Side-chain preferences of a nanobody directed at an RNA polymerase sigma subunit

The target is RNA polymerase subunit sigma from Synechococcaceae, possibly a single domain of it: MPTRLSSEQRRFACQHLGLAHQQAQRYARRWGMPLEDLLSPAYEGLCKGAAQFDPRRGYRPSSYLVSKVKGELLHHLRDTGFAVRISHRYRELWVKARRWLELDLSDAEIAIRLGVPLAQWLDCRQACGLRPGTLEGL

The starting binder is a 117-residue nanobody (VHH): QLQLVESGGGLVQAGGSLRLSCTASGSFFSAGWFRQGPGKEREFVAYILGSGGTTYYADSVKGRFTISRDNAKNTLYLQMNSLKSEDTAVYYCAAIPEGSYYGIEVWGKGTRVTVSS

Computed backbone of the complex, before any changes:
């Protein structure tokens, strides 16, 4: 959908450029991507948000705009095949962790041995370990 | 840092009117009113985008409430007419300072409106 902004909507977007930049930085750090590849989609999300802003849905401006920026960043990651790369990373962690799972180490201990945050290990375990229709998933 | 002070809240009978004011310590780009009723989540009431900009209203207040601003006084207003008991809430103003980069809303501490039947 082409993004067309009135003068007022352009000023609105400009008042939130830092939100878009901040989200692009967070996504770059989180998934190991160059920031420069994420700025354009972040700003496009901001522009789309400014064009569609309707506070009657109850969202504050910053919360609404951040959600649109995140949505555009995720859309971009999907379109460029980044989801395949994130899946490989989780599989690598899962393979490394297999021997510790067989030894019944706790999730906290496994996360320490992997050198990742506990939250990241738990996300990996949920994605790789519990699947419908398997003994692991019941 | 921009500071916001609400005033004008109080007790009013159903069908009555009340005017809320939100005085800012400096210029703001856009601003709005939100409210939180007893046991409820904070909800949108009205918003004004830009200095001469578009106004938005929650369906529950459209036709009864009017948002306006006085740029010379850095003040936001909410004229509330035909008040109903369901309008009882703490009313907050929030504004984006002029020249903001992150668009972070600054919030007032709120003013209580009680509508008796």
């Amino acid at each position: 959908m082409p993004t067309r902004l009135s003068s007022e909507q352009r000023r609105f977007a400009c008042q939130h450029l830092g939100l878009a930049h901040q989200q692009a930085q967070r996504y770059a750090r989180r998934w190991g991507m160059p920031l420069e590849d994420l700025l354009s989609p972040a700003y496009e999300g901001l522009c789309k948000g400014a064009a569609q802003f309707d506070p009657r849905r109850g969202y504050r401006p910053s919360s609404y705009l951040v959600s649109k920026v995140k949505g555009e960043l995720l859309h971009h990651l999907r379109d460029t095949g980044f989801a395949v790369r994130i899946s490989h990373r989780y599989r690598e962690l899962w393979v490394k962790a297999r021997r510790w799972l067989e030894l019944d180490l706790s999730d906290a201990e496994i996360a320490i041995r992997l050198g990742v945050p506990l939250a990241q290990w738990l996300d990996c375990r949920q994605a790789c370990g519990l699947r419908p229709g398997t003994l692991e998933g019941l | 840092q921009l500071q916001l002070v609400e005033s004008g809240g109080g007790l009013v009978q159903a069908g009555g009117s009340l005017r809320l004011s939100c005085t800012a310590s400096g210029s703001f780009f856009s601003a709005g009113w939100f409210r939180q009723g007893p046991g409820k989540e904070r909800e949108f009431v009205a918003y004004i985008l830009g200095s001469g900009g578009t106004t938005y209203y929650a369906d529950s207040v459209k036709g009864r409430f009017t948002i306006s601003r006085d740029n010379a006084k850095n003040t936001l207003y909410l004229q509330m007419n035909s008040l109903k008991s369901e309008d009882t809430a703490v009313y907050y103003c929030a504004a984006i300072p002029e020249g903001s980069y992150y668009g972070i809303e600054v919030w007032g501490k709120g003013t209580r409106v009680t509508v008796s039947s």

The site comprises a largely helical stretch of the target from E8 to Q22 and a second patch running from F53 to about P61. At the outset, binder residues 98 to 103 lie along the first stretch, making several backbone hydrogen bonds, while the binder's aromatic F34, F44, Y47, Y56 and W107 rest against the second. Numbering is sequential along each chain and follows no antibody scheme. All structures and binding outcomes described here are computed predictions, and none comes from an experiment. Each mutant is compared with the working design, the best sequence up to that point.

(1) L49V is evaluated for its effect on binding, and the prediction is unfavorable. Binder L49 lies against target E8 and F12, whereas the mutant cannot be placed reliably. Valine, shorter and branched nearer the backbone, probably fails to reach this surface. Leucine is retained.

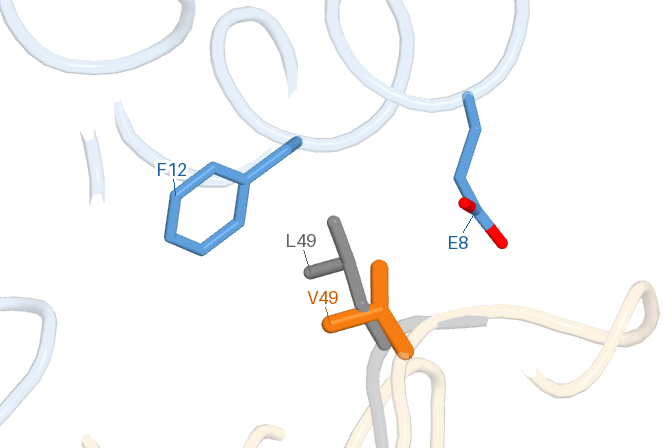
L49V overlaid on the working design's pose beside target E8 and F12, with the old side chain gray, the new one orange and target residues blue. Only one of the repeated predictions is pictured each time, with dashes for its possible hydrogen bonds; some don't hold up in repeat predictions, and the text doesn't count them.

(2) It seems from the model that F29D is inconsequential for binding. The phenylalanine touches target R11, F12 and Q15. Aspartate keeps the Q15 contact and forms a salt bridge with R11, while binder S30 moves against target F12. These gains plausibly offset the lost ring, and the mutation is not carried forward.

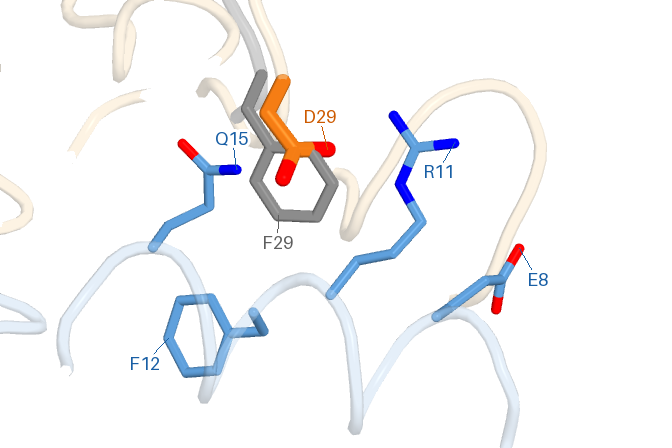
F29D with target E8, R11, F12 and Q15.

(3) Following G103N and E105R, predicted binding is greatly reduced. Binder G103 shares a backbone hydrogen bond with target Q15, and binder E105 touches target P61 and hydrogen-bonds to S62. No dependable complex emerges for the mutant. Arginine may be repelled by the target's nearby R60, although either mutation could be responsible.

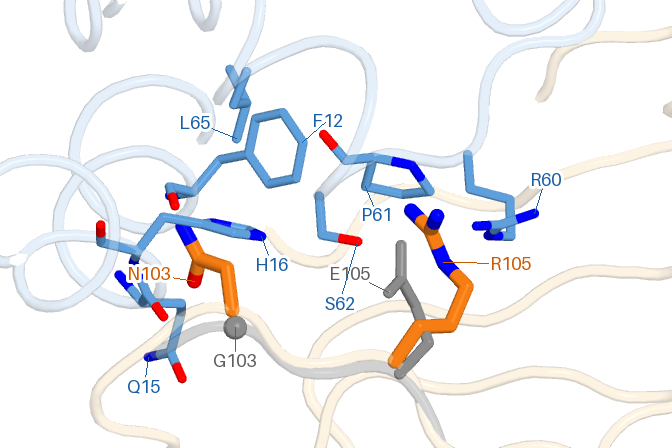
G103N and E105R overlaid on the working design's pose, near target Q15, R60, P61 and S62.

(4) Predicted affinity after G53T and Y102I is reduced. Binder G53 only grazes target E8, and binder Y102 rests on target G18. The mutant's placement is uncertain. A flat ring may fit over glycine better than a branched chain does, but crowding by the new threonine is also possible.

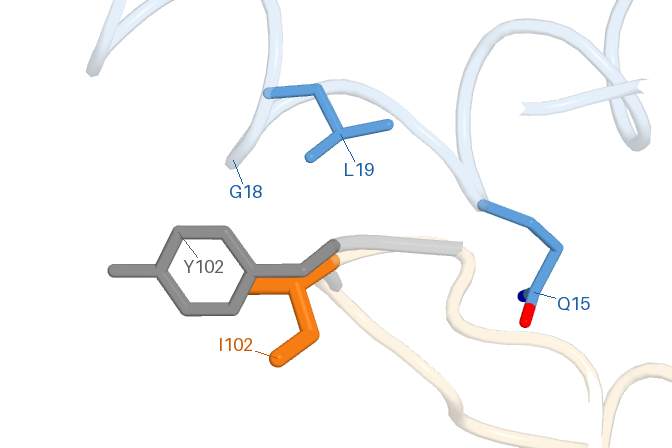
Y102I with target Q15, G18 and L19.

(5) For E98W, computed binding is much lower. Binder E98 forms a salt bridge with target R11, which tryptophan cannot reproduce. Without a trustworthy mutant structure, the lost charge and the added bulk remain equally plausible causes.

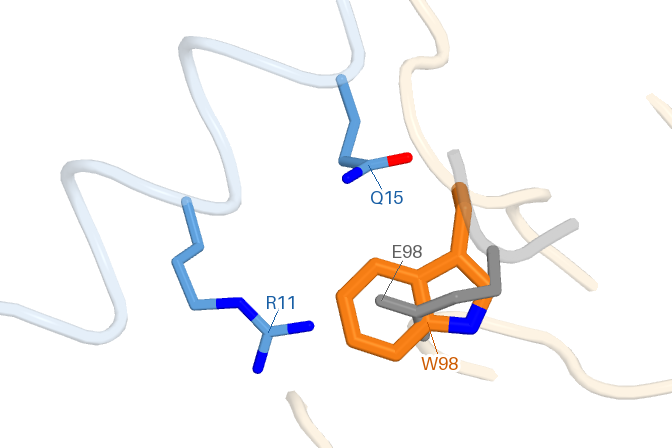
E98W overlaid on the working design's pose, beside target R11 and Q15.

(6) G99D is assessed, and the computed verdict is neutral. The glycine's backbone hydrogen bond to target Q15 disappears, and aspartate finds no lasting partner. Other binder residues appear to compensate: E98 gains a backbone hydrogen bond to target Q15, I96 leans on that same glutamine, and L49 reaches target Q9. The working design keeps glycine.

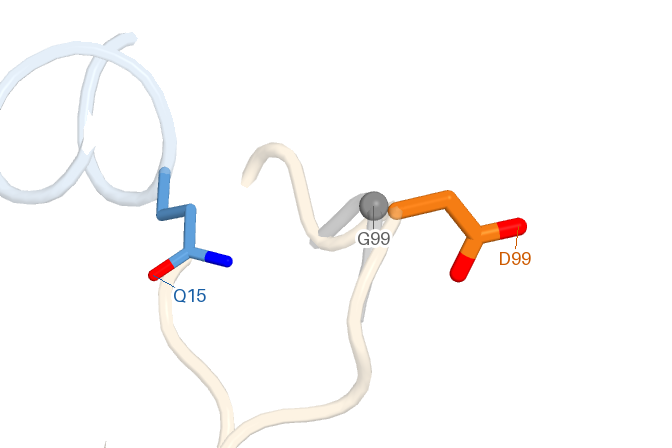
G99D with target Q15.

(7) Y47D and G50K together appear unfavorable to modelled binding. Binder Y47 sits against target F53 and P61, while binder G50 scarcely meets target E8. The mutant has no well-defined bound position. Placing a carboxylate against nonpolar rings is probably costly, though the lysine's share cannot be separated.

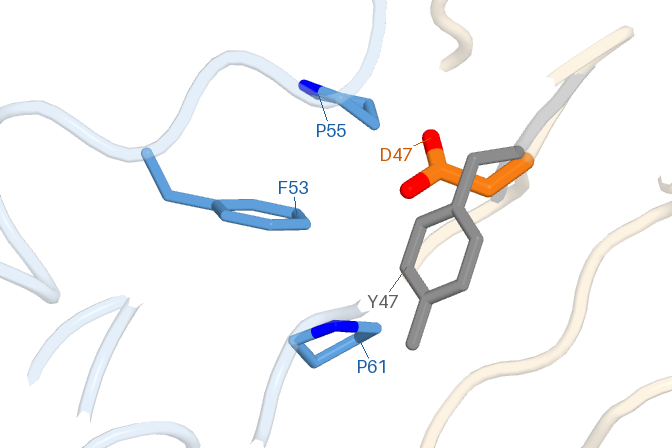
Y47D overlaid on the working design's pose, beside target F53, P55 and P61.

(8) Following F29I and S100T, predicted binding falls sharply. Binder F29 covers target R11, F12 and Q15, and binder S100 has a backbone hydrogen bond to that glutamine. The new contacts cannot be assigned. Because aspartate is tolerated at position 29, loss of the ring alone is an unlikely explanation, and branching near the backbone at either position may matter more.

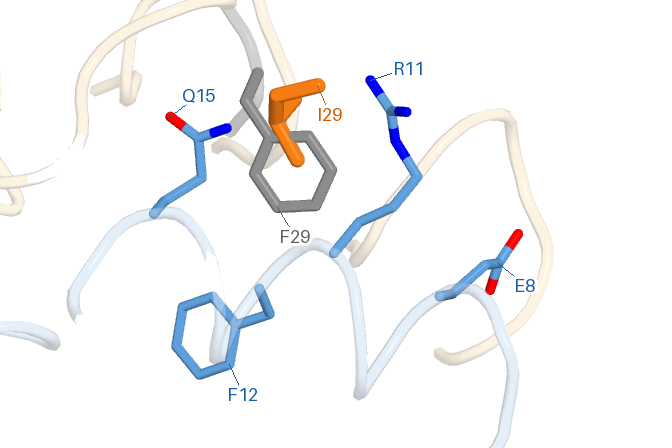
F29I with target E8, R11, F12 and Q15.

(9) Expected affinity after F29W and E105I is much reduced, and no reliable arrangement is found. Tryptophan may be too large for the phenylalanine's place against target R11, F12 and Q15. Isoleucine, for its part, cannot make the glutamate's hydrogen bonds to target S62. The two effects are confounded.

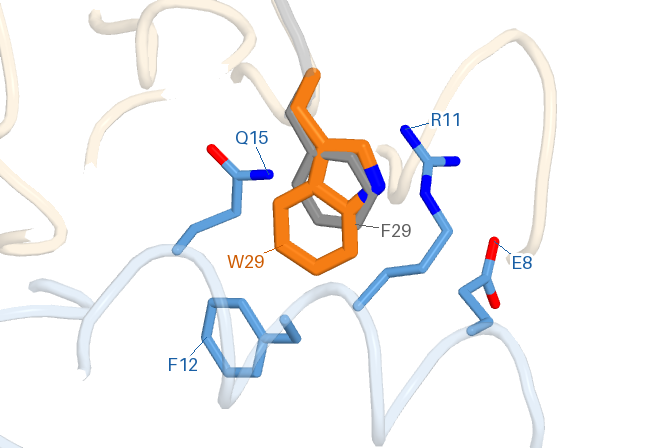
F29W overlaid on the working design's pose, near target R11, F12 and Q15.

(10) For Y102D, modelled binding is far lower. The tyrosine that covers target G18 gives way to a small charged group, and the complex becomes poorly defined. Glycine leaves the helix backbone exposed, so this surface probably suits a broad ring better than a carboxylate that needs water.

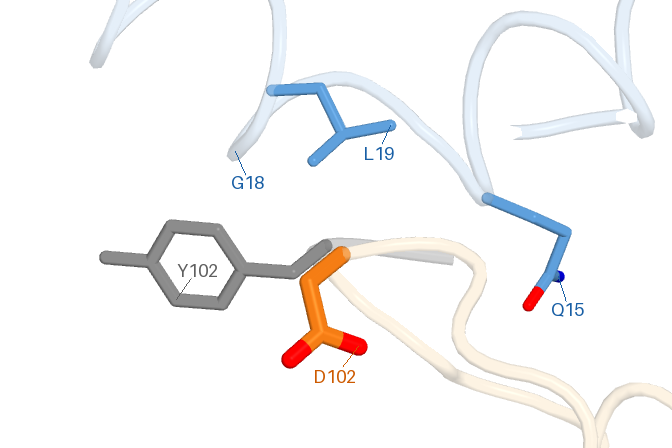
Y102D with target Q15, G18 and L19.

(11) Y101H is evaluated, and the prediction is strongly unfavorable. Binder Y101 both packs against target L17 and G18 and hydrogen-bonds to their backbone. Histidine could in principle keep the backbone bonds, yet the mutant lacks a credible binding mode. The larger tyrosine ring may help hold the loop in position.

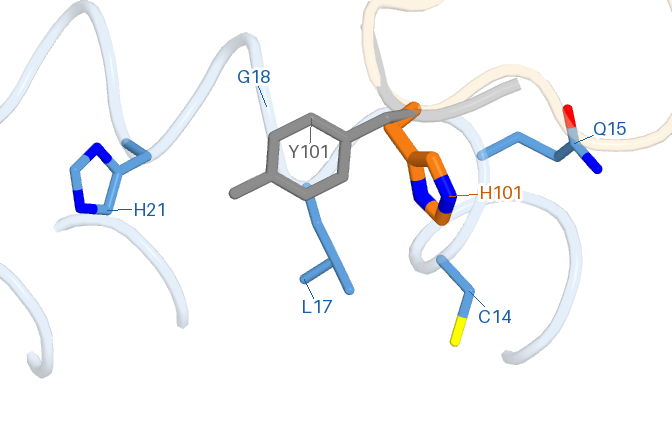
Y101H with target C14, Q15, L17, G18 and H21.

(12) It seems that Y47F and G53A are highly unfavorable to predicted binding. Phenylalanine preserves the ring that meets target F53 and P61, and alanine adds only a methyl group near target E8, but the mutant cannot be positioned with confidence. The contacts do not explain so large a loss.

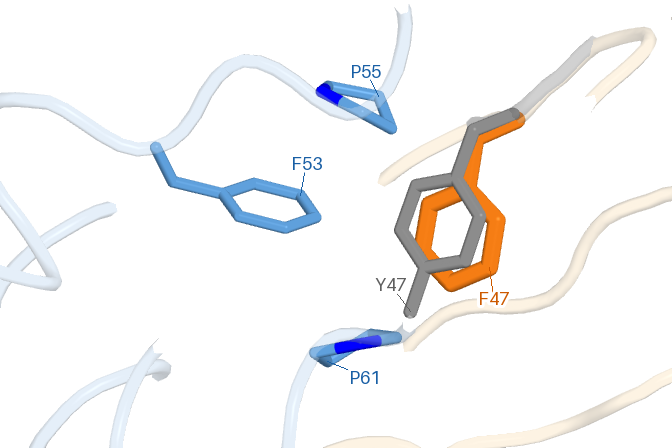
Y47F overlaid on the working design's pose, beside target F53, P55 and P61.

(13) Following I96Q, computed binding is greatly weakened. Binder I96 makes a nonpolar contact with target P61, and the glutamine's contacts are unresolved. A polar amide may be poorly accommodated here without hydrogen-bonding partners.

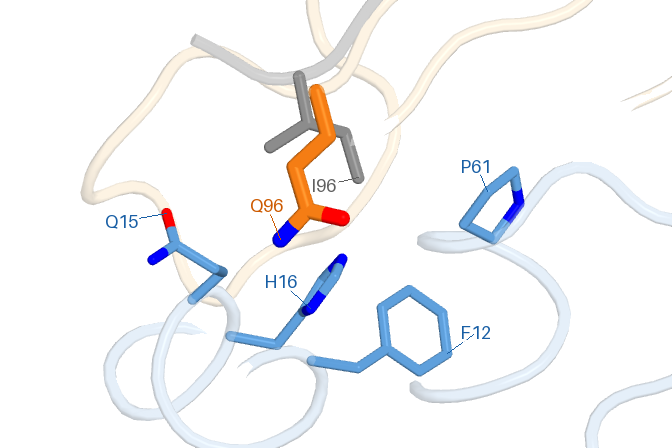
I96Q overlaid on the working design's pose, near target F12, Q15, H16 and P61.

(14) Predicted affinity after P97H is essentially unchanged. Both residues merely brush target Q15, which may account for the tolerance. Meanwhile, binder E105 exchanges its hydrogen bonds to target S62 for a salt bridge with target R60. The mutation is not adopted.

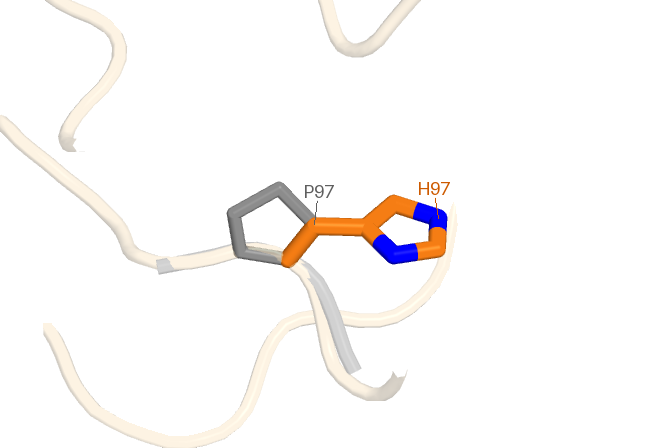
P97H, with no target residue close enough to be drawn.

(15) For E105V, expected binding is much lower. Valine might still touch target P61, but it cannot replace the glutamate's hydrogen bonds to target S62 or pair with R60. The mutant yields no dependable structure, and this single change suggests that the carboxylate matters. The working design is still the starting sequence.

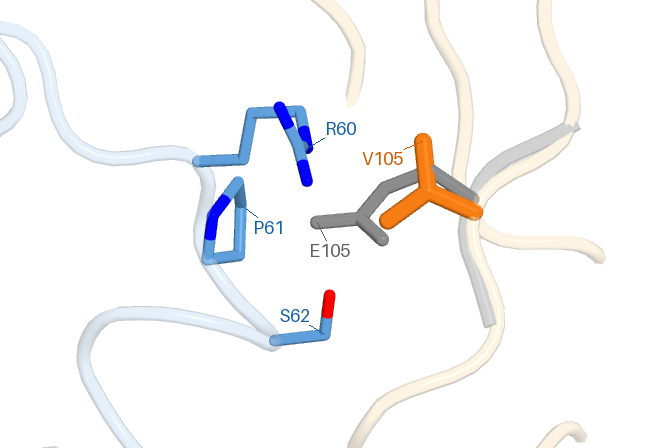
E105V overlaid on the working design's pose, beside target R60, P61 and S62.

(16) Y56W is assessed, and the prediction is favorable. Tyrosine contacts target P55 alone, whereas tryptophan spans both F53 and P55, so the larger ring probably covers this nonpolar patch more fully. Elsewhere, binder Y102 reaches target L19, and binder S51 gains a backbone hydrogen bond to target E8 as binder L49 loses its contact there. This mutant becomes the working design.

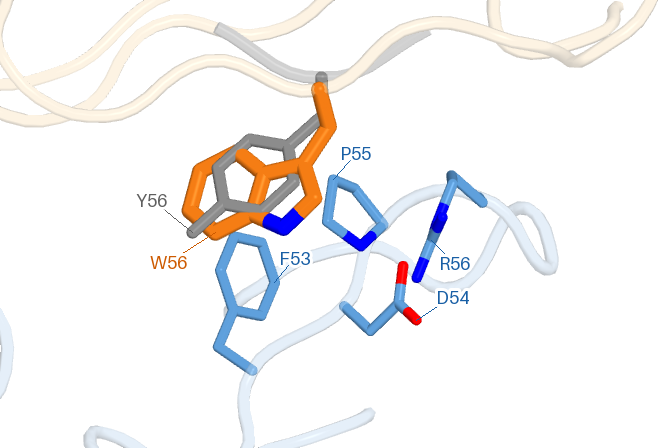
Y56W with target F53, D54, P55 and R56.

(17) F29D and G99I, placed in the working design, appear favorable to modelled binding. Binder D29 gives up the ring's contacts with target R11 and F12, but stays against Q15 and hydrogen-bonds to it. Binder I99 loses the glycine's backbone bond to target Q15 and has no persistent contact. Binder L49 gains target E8 and Q9, and binder I96 shifts from target P61 to F12, while the binder's S51 hydrogen bond and E98 salt bridge disappear. The benefit may come from a resettling of the loops. Neither mutation can take sole credit, since F29D alone is neutral in the starting sequence and G99I is not tested alone. Both are kept.

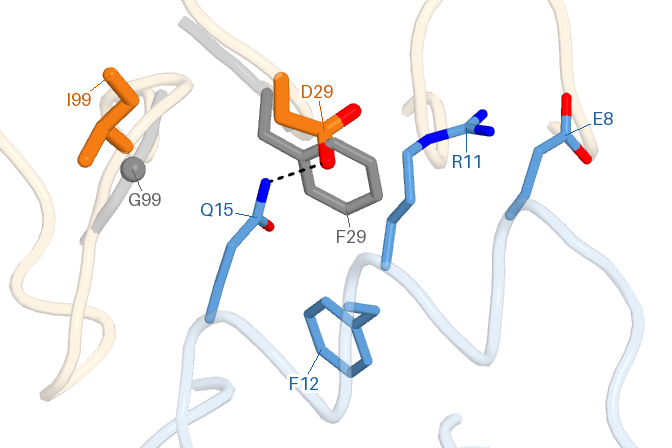
F29D and G99I with target E8, R11, F12 and Q15.

The best design overall carries F29D, Y56W and G99I. It is predicted to bind far better than the starting nanobody, although its modelled interface is only moderately certain.

Its sequence is: QLQLVESGGGLVQAGGSLRLSCTASGSFDSAGWFRQGPGKEREFVAYILGSGGTTWYADSVKGRFTISRDNAKNTLYLQMNSLKSEDTAVYYCAAIPEISYYGIEVWGKGTRVTVSS

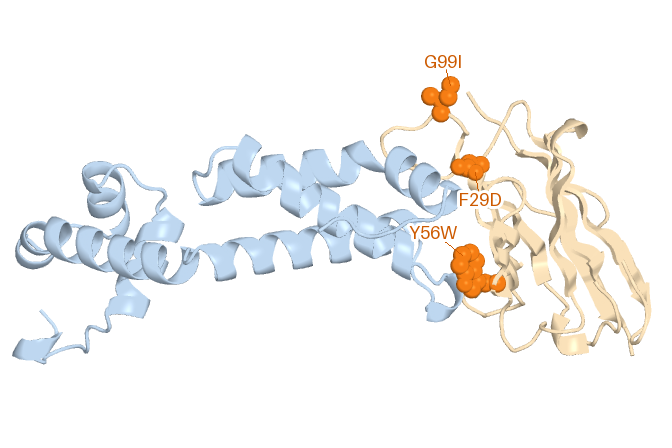
The whole final complex, with the target pale blue, the binder pale orange and the side chains changed by F29D, Y56W and G99I as orange spheres.

The predictions favor a binder that covers both parts of the site. Over target F53 and P55, they prefer tryptophan at binder position 56, alongside the retained Y47. Along the helical stretch, they favor tyrosines at binder positions 101 and 102 against target L17 to L19, and the nonpolar L49 and I96 against target F12. Target Q15 is a hub for hydrogen bonds, engaging binder D29, E98 and G103. Glutamate is preferred at binder position 105, within reach of target R60 or S62.

Binder positions 29, 97 and 99 accept some change, and a salt bridge to target R11 appears dispensable. Within the binder, the predictions argue against shortening L49, making I96 polar, putting a bulky ring at 98, exchanging Y101 or Y102 for a smaller polar residue, or removing the acid at 105.